Reading a lysozyme interface one side chain at a time

The surface covered by this minibinder was a largely helical patch on a lysozyme from Qipengyuania oceanensis, where methionine and isoleucine side chains lay among charged ones. Structures and outcomes were all computed, so experiments might tell a different story.

Target sequence: MPSAAMASAQFQDPTQVRVPASQILVSDQMKMALIEEEGMHHTVYADPVGYLTVGVGHLVIPKDNLKVGDRISQGRMALLLEQDLRIAEDAVVQLVGDLPLYQHEFDALVDLVFNVGAGNLSPEESPKLNRAIEVGDYEAIAEELAYHNAAGQKLKGLEYRSDRREKIFMEASYDNPRSQSEVTRT

Starting binder: SVRMRPKMSFTEFHELLKKFIEEKGASGDPKLQEVLSKVKALATSSLPDEELEEIIESIPGEENSPAFTVLVLLKTKAEDRRVEKRLAQ

Here is the predicted structure of the unmutated complex.
Amino acid sequence: MPSAAMASAQFQDPTQVRVPASQILVSDQMKMALIEEEGMHHTVYADPVGYLTVGVGHLVIPKDNLKVGDRISQGRMALLLEQDLRIAEDAVVQLVGDLPLYQHEFDALVDLVFNVGAGNLSPEESPKLNRAIEVGDYEAIAEELAYHNAAGQKLKGLEYRSDRREKIFMEASYDNPRSQSEVTRT
Amino acid sequence: SVRMRPKMSFTEFHELLKKFIEEKGASGDPKLQEVLSKVKALATSSLPDEELEEIIESIPGEENSPAFTVLVLLKTKAEDRRVEKRLAQ
Repeated sequence: MPSAAMASAQFQDPTQVRVPASQILVSDQMKMALIEEEGMHHTVYADPVGYLTVGVGHLVIPKDNLKVGDRISQGRMALLLEQDLRIAEDAVVQLVGDLPLYQHEFDALVDLVFNVGAGNLSPEESPKLNRAIEVGDYEAIAEELAYHNAAGQKLKGLEYRSDRREKIFMEASYDNPRSQSEVTRT
Repeated sequence: SVRMRPKMSFTEFHELLKKFIEEKGASGDPKLQEVLSKVKALATSSLPDEELEEIIESIPGEENSPAFTVLVLLKTKAEDRRVEKRLAQ
């Protein structure tokens, strides 16, 4: 049997070493970044494409029993975010399978799922990303994280988000690029 | 296999909130400073997380304010701790 010290080392910290994605949950740093990127809205609205949205980027589904103009409580907002994060985490595990990840790499993939939806990350919809995952090419994965919105427009906010996601993946830097460019305005 | 939770301690969480509040220019907000102080106190306490719920209830819920961001993150932290306690049984 391994010594007590070696047995302790078997519980690996994903901030220090890559571990199977199934052992990782989204970090508090990434939750902060997601809230910054998605914003927070008490009132259900239709986004520019027509999807009903509320809370922290929550896509309204029929079981929510919500329509445009409805308001949700702070508690429901946090609950919906936690539920959406669990779904996104499971989607990342489905996407990468056995591929080992650092915490920050997992976090970036959660942001990708949150931003574009798991349905857009299938091998059919994202063949290059899935190929990079299959061969374990982390640099190729990072290149595929620059996803454009479904309308094909490159909005300034979307460009910043993809750049931020890539830096989280490659550099473990969660800095908000907007805060860095906005410091002089406050 | 059992999922590992991110291991951000309350000390680290306090620093994350402090950095966020400073970046948003909200360091002068006495309610947010009170929240930071209470979160820091929880980092040094062996008490249960019920006090976290009291902190959450004290934060104003104005949409898209720095205070509201802190509120939502604290609520998700409380949920993470409940999950951690169930997994530790």

The 89-residue binder laid its first and fourth helices against target M32, I35 and M40, while its N-terminal loop reached target L25. Each variant was built on, and compared with, the best design so far, called the working design.

1. F13I changed a first-helix residue that only grazed target D28. On this prediction, it would weaken binding. The variant could not be placed reliably on the target. So faint a contact hardly explained that; perhaps the ring supported the binder's own fold.

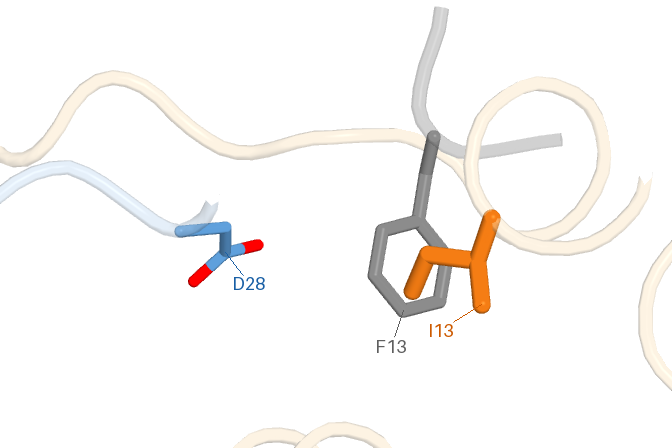
F13I near target D28, with the old side chain gray, the new one orange and target residues blue. The close-ups each come from a single predicted structure, whose polar contacts are dashed; the discussion ignores those that don't recur across predictions.

2. R5L replaced a loop arginine that rested on target L25, near the like charge of target K31. The modelled binder bound about as readily as before. Leucine kept the L25 contact, and binder N64 settled against target M40. Relieving the apparent repulsion evidently bought little.

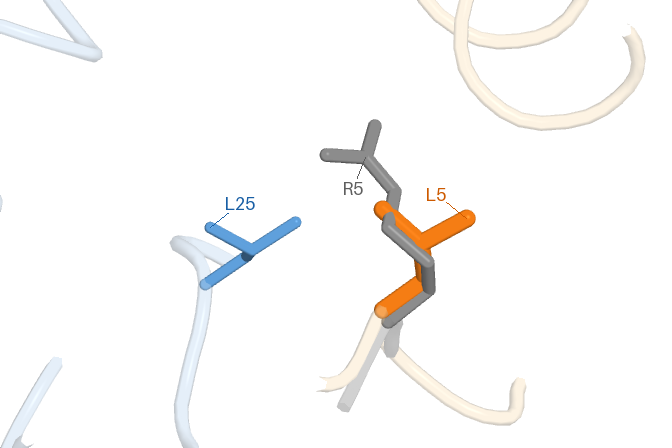
R5L beside target L25.

3. R5Y revisited that arginine, and E63K changed a loop glutamate that touched target H41 and H42, hydrogen-bonding to the latter's backbone. With both, the binder was expected to bind worse. No dependable arrangement emerged, and either the bulky ring or the charge reversal could have been responsible.

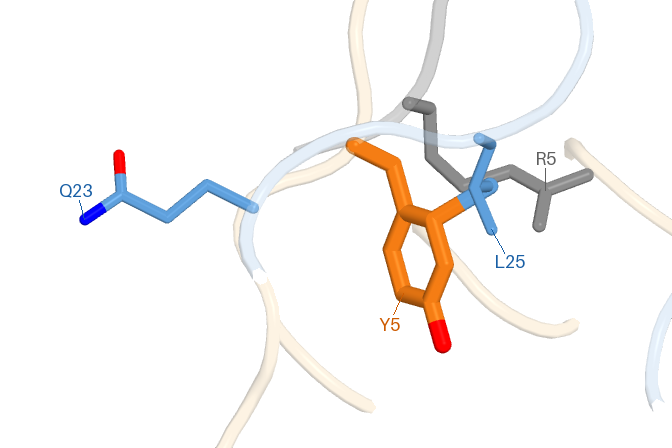
R5Y with target Q23 and L25.

4. L16I altered a first-helix contact with target D28, Q29 and M32, and T69W a fourth-helix contact with target I35. The computed binding outlook was negative, and the binder's position became uncertain. Tryptophan may have crowded the interface, though isoleucine's different branching could also have mattered.

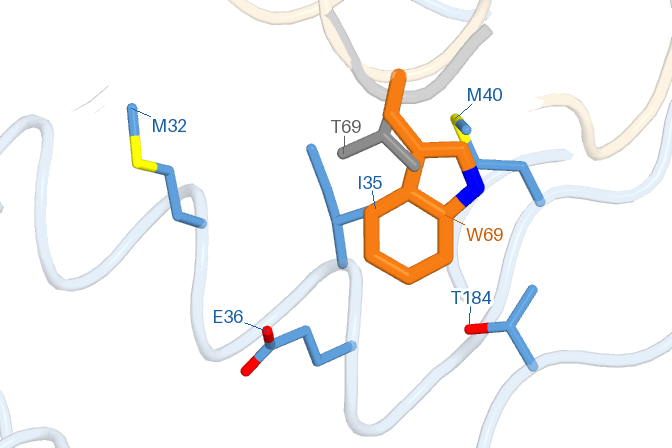
T69W among target M32, I35, E36 and M40.

5. L73Y replaced a fourth-helix leucine lying against target K31 and M32. Affinity was estimated to be lower than the working design's. No trustworthy complex formed, suggesting that a large ring with a polar tip fitted poorly here.

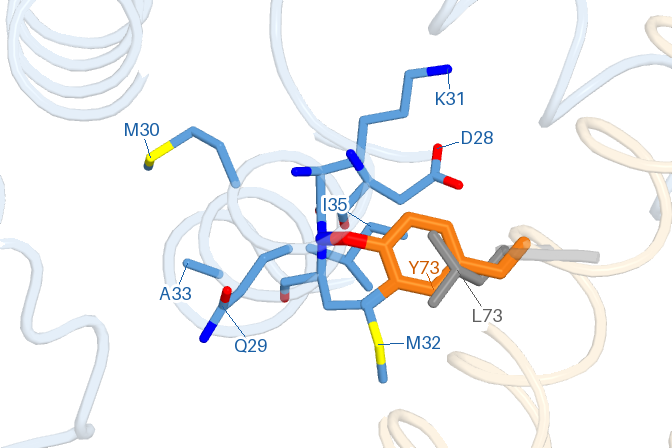
L73Y with nearby target residues, including D28, K31, M32 and I35.

6. L16K changed the leucine against target D28, Q29 and M32, while N64Y changed a loop asparagine hydrogen-bonded to the backbone of target M40. Afterward, predicted affinity was lower, with no secure placement. A charge beside methionine or a lost hydrogen bond might each explain it.

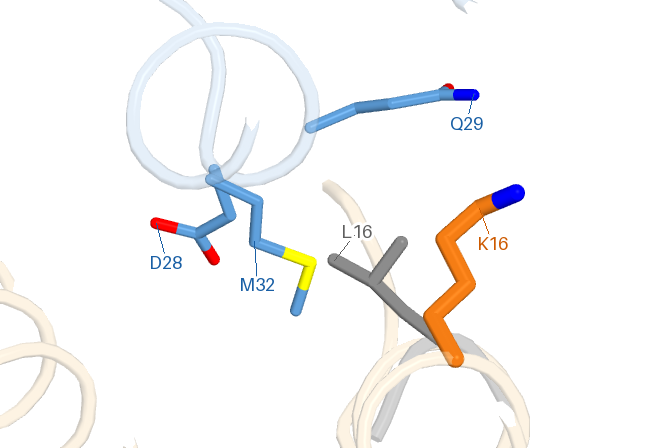
L16K beside target D28, Q29 and M32.

7. E23K changed a first-helix residue without a steady target contact, and P60A a third-helix proline that brushed target Q74. On this prediction, the pair would strengthen binding, and both entered the working design. K23 formed a salt bridge with target E36, while A60 still only brushed Q74. Binder R3 gained a hydrogen bond to target I24's backbone, and binder T76 met target A78. Charge matching was a plausible reason, but neither substitution was tested alone.

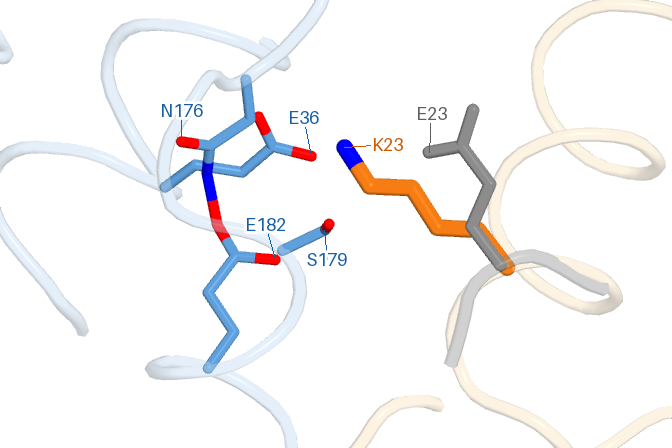
E23K with target E36, N176, S179 and E182.

8. R3I replaced a loop arginine that hydrogen-bonded to the backbone of target S22 and I24, touched L25 and paired with D90; L73I altered the contact with target K31, M32 and I35. The modelled binder bound much as before. I73 kept those neighbors, whereas I3 merely skimmed target S22 and Q23. Apparently arginine's polar links were dispensable here, unless the substitutions offset each other.

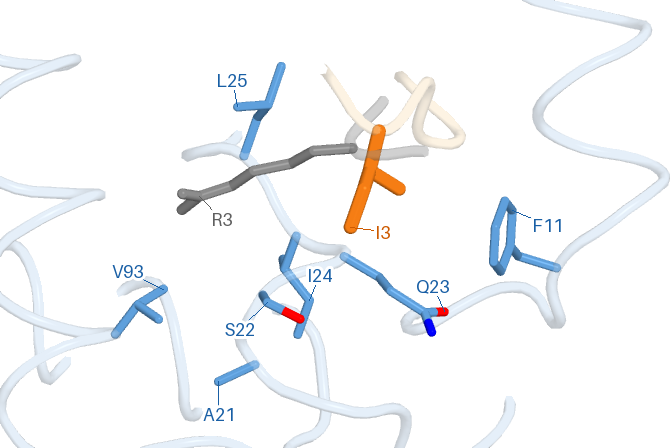
R3I with nearby target residues, including S22, Q23, I24 and L25.

9. E63V changed the glutamate at target H41 and H42, and F68Y a fourth-helix ring against target M40, H42, Q74 and M77. The binder was expected to bind about equally well. V63 had no lasting contact, while Y68 kept its neighbors except M77. A new salt bridge from binder D80 to target R86 may have offset some losses.

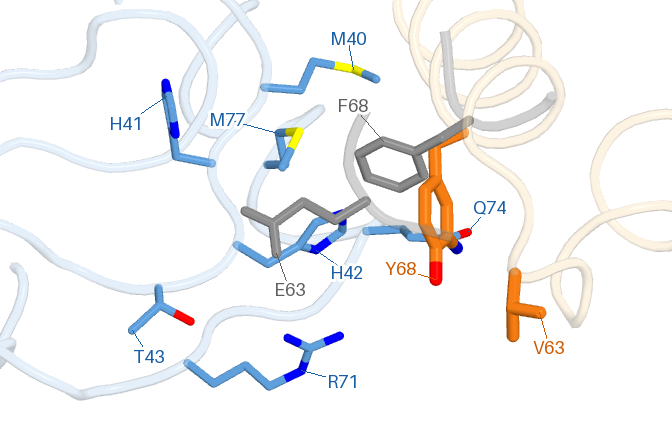
F68Y and E63V with target residues including M40, H42, R71, Q74 and M77.

10. P6L replaced an N-terminal loop proline resting on target P14 and Q103. The computed binding outlook was strongly positive, and the substitution was kept. L6 itself made no steady contact, but binder E63 gained a salt bridge with target R71, and binder T76 hydrogen-bonded to target K31. Removing proline's backbone constraint may have let the binder seat better.

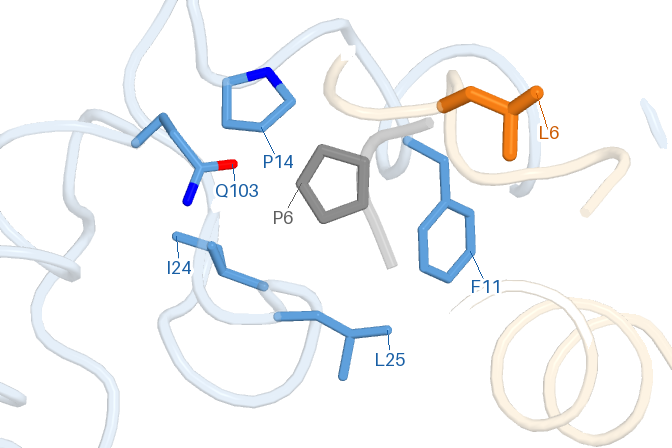
P6L with target F11, P14, I24, L25 and Q103.

11. D80L replaced a fourth-helix aspartate that formed salt bridges with target K31 and R86, despite lying near acidic D28 and E82. Affinity was estimated to be far below the working design's. The binder had no convincing placement, suggesting that those attractions had outweighed the repulsions and that leucine suited this charged patch poorly.

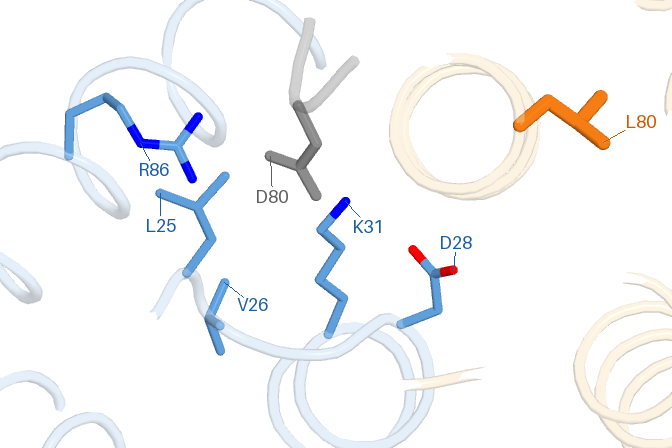
D80L, laid onto the earlier design's pose, with target residues including D28, K31 and R86.

12. T76Y changed the fourth-helix threonine that hydrogen-bonded to target K31 and touched L81. Afterward, predicted affinity was much lower, and the complex was poorly defined. Tyrosine probably needed more room and held its hydroxyl too far out to replace threonine's.

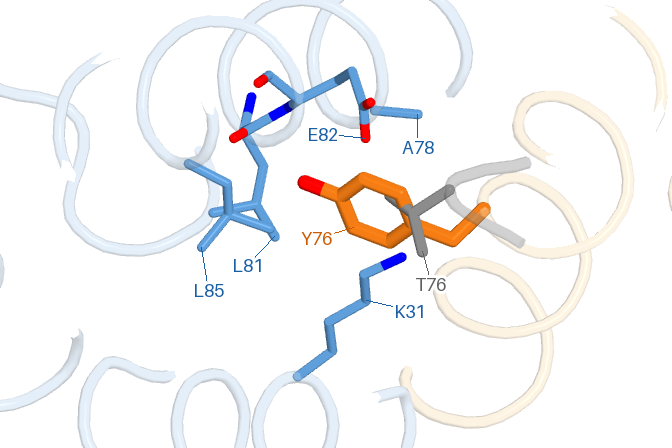
T76Y among target K31, A78, L81, E82 and L85.

13. P66V replaced a proline early in the fourth helix that had no stable target contact. On this prediction, it would make binding much stronger, and it joined the working design. Valine made no steady contact either, but the binder shifted. Binder R3 gained a salt bridge with target E89, and binder K24 took over target E36 from K23. The benefit seemed indirect, perhaps arising from altered helix geometry.

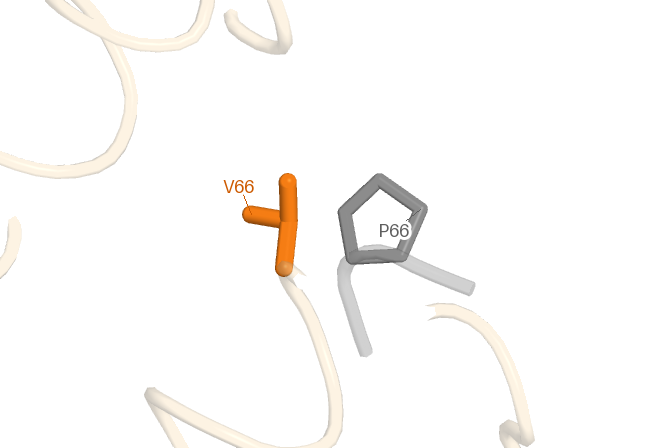
P66V, with no target residue close enough to be drawn.

14. R3N changed the arginine now paired with target E89 and D90, and L73H the leucine now against target D28 and M32. The modelled binder bound far less readily and lacked a reliable position. Asparagine could not supply those salt bridges, and histidine brought a polar ring toward methionine; their separate costs remained unknown.

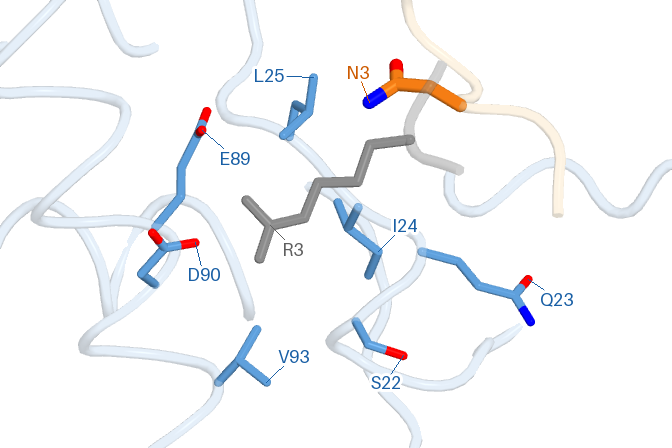
R3N with target residues including S22, L25, E89 and D90.

15. E63S replaced the glutamate that touched target H42 and Q74 and paired with R71, while L73Y again changed the leucine at target D28 and M32. The binder was expected to bind much worse. It shifted, leaving S63 only glancing contacts and Y73 just grazing D28; new N-terminal contacts evidently did not compensate. Tyrosine's earlier showing made it a suspect, though the lost R71 bridge may have contributed.

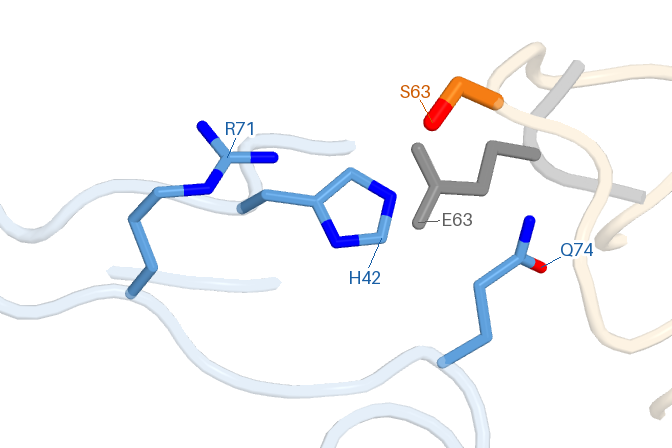
E63S with target H42, R71 and Q74.

16. K23S shortened a lysine that by now only brushed target D175. The computed binding outlook was roughly neutral, and lysine stayed. Serine made no steady contact, but with binder K24 serving target E36, there was probably little to lose.

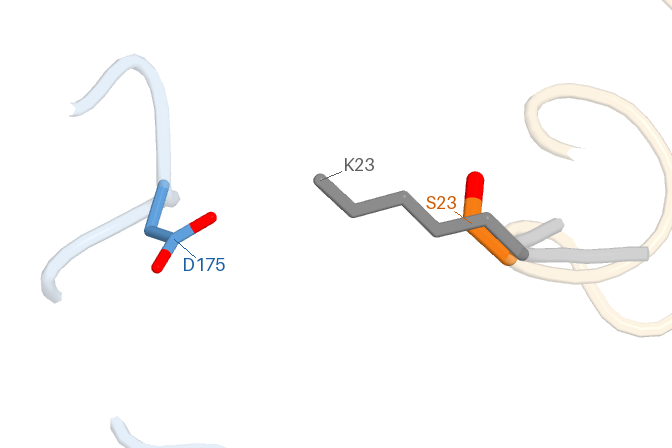
K23S near target D175.

17. T69D replaced the fourth-helix threonine nestled against target M32 and I35. Affinity was estimated to be far lower than the working design's, with no credible placement. Burying a carboxylate against these nonpolar side chains was probably costly.

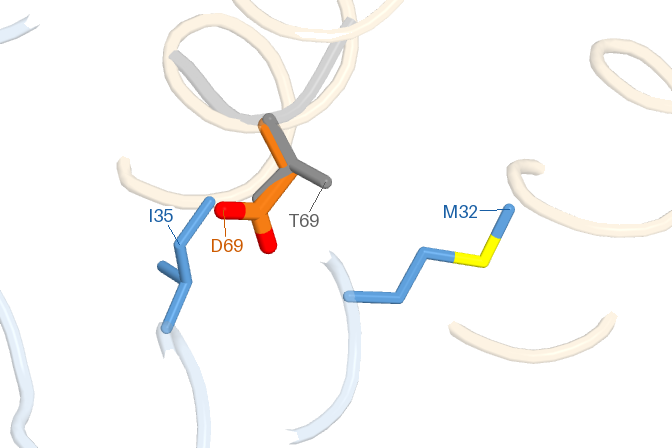
T69D, laid onto the earlier design's pose, beside target M32 and I35.

The best design overall came from variant 13 and carried P6L, E23K, P60A and P66V. Its interface was modelled with confidence, and its predicted binding far surpassed the starting binder's.

Final binder: SVRMRLKMSFTEFHELLKKFIEKKGASGDPKLQEVLSKVKALATSSLPDEELEEIIESIAGEENSVAFTVLVLLKTKAEDRRVEKRLAQ

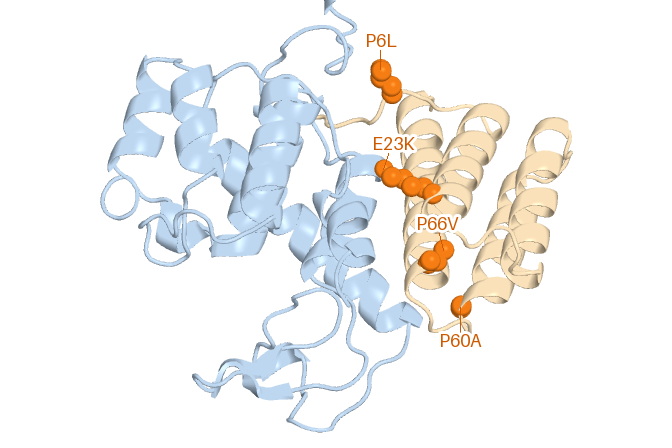
The whole final complex, with the target pale blue, the binder pale orange and side chains differing from the start as orange spheres.

What did this target want? The predictions favored a snug, mostly nonpolar center, with binder L16, F20, T69, V72 and L73 covering target M32 and I35, and an aromatic ring at binder 68 against target M40. Position 73 accommodated leucine or isoleucine, and position 76 favored small, hydrogen-bonding threonine beside target K31.

Around that center, the final model matched charges: binder R3 with target E89 and D90, binder K24 with target E36, and binder E63 with target R71, although positions 3 and 63 had tolerated nonpolar replacements in earlier paired variants. The largest predicted gains came from replacing binder prolines 6 and 66, apparently by changing how the binder sat; L6 ultimately rested on target F11 and D13.

The predictions favored keeping binder F13 and D80, although neither held a steady target contact in the final model, and avoiding tyrosine at binder 73 or 76 and a negative charge at 69.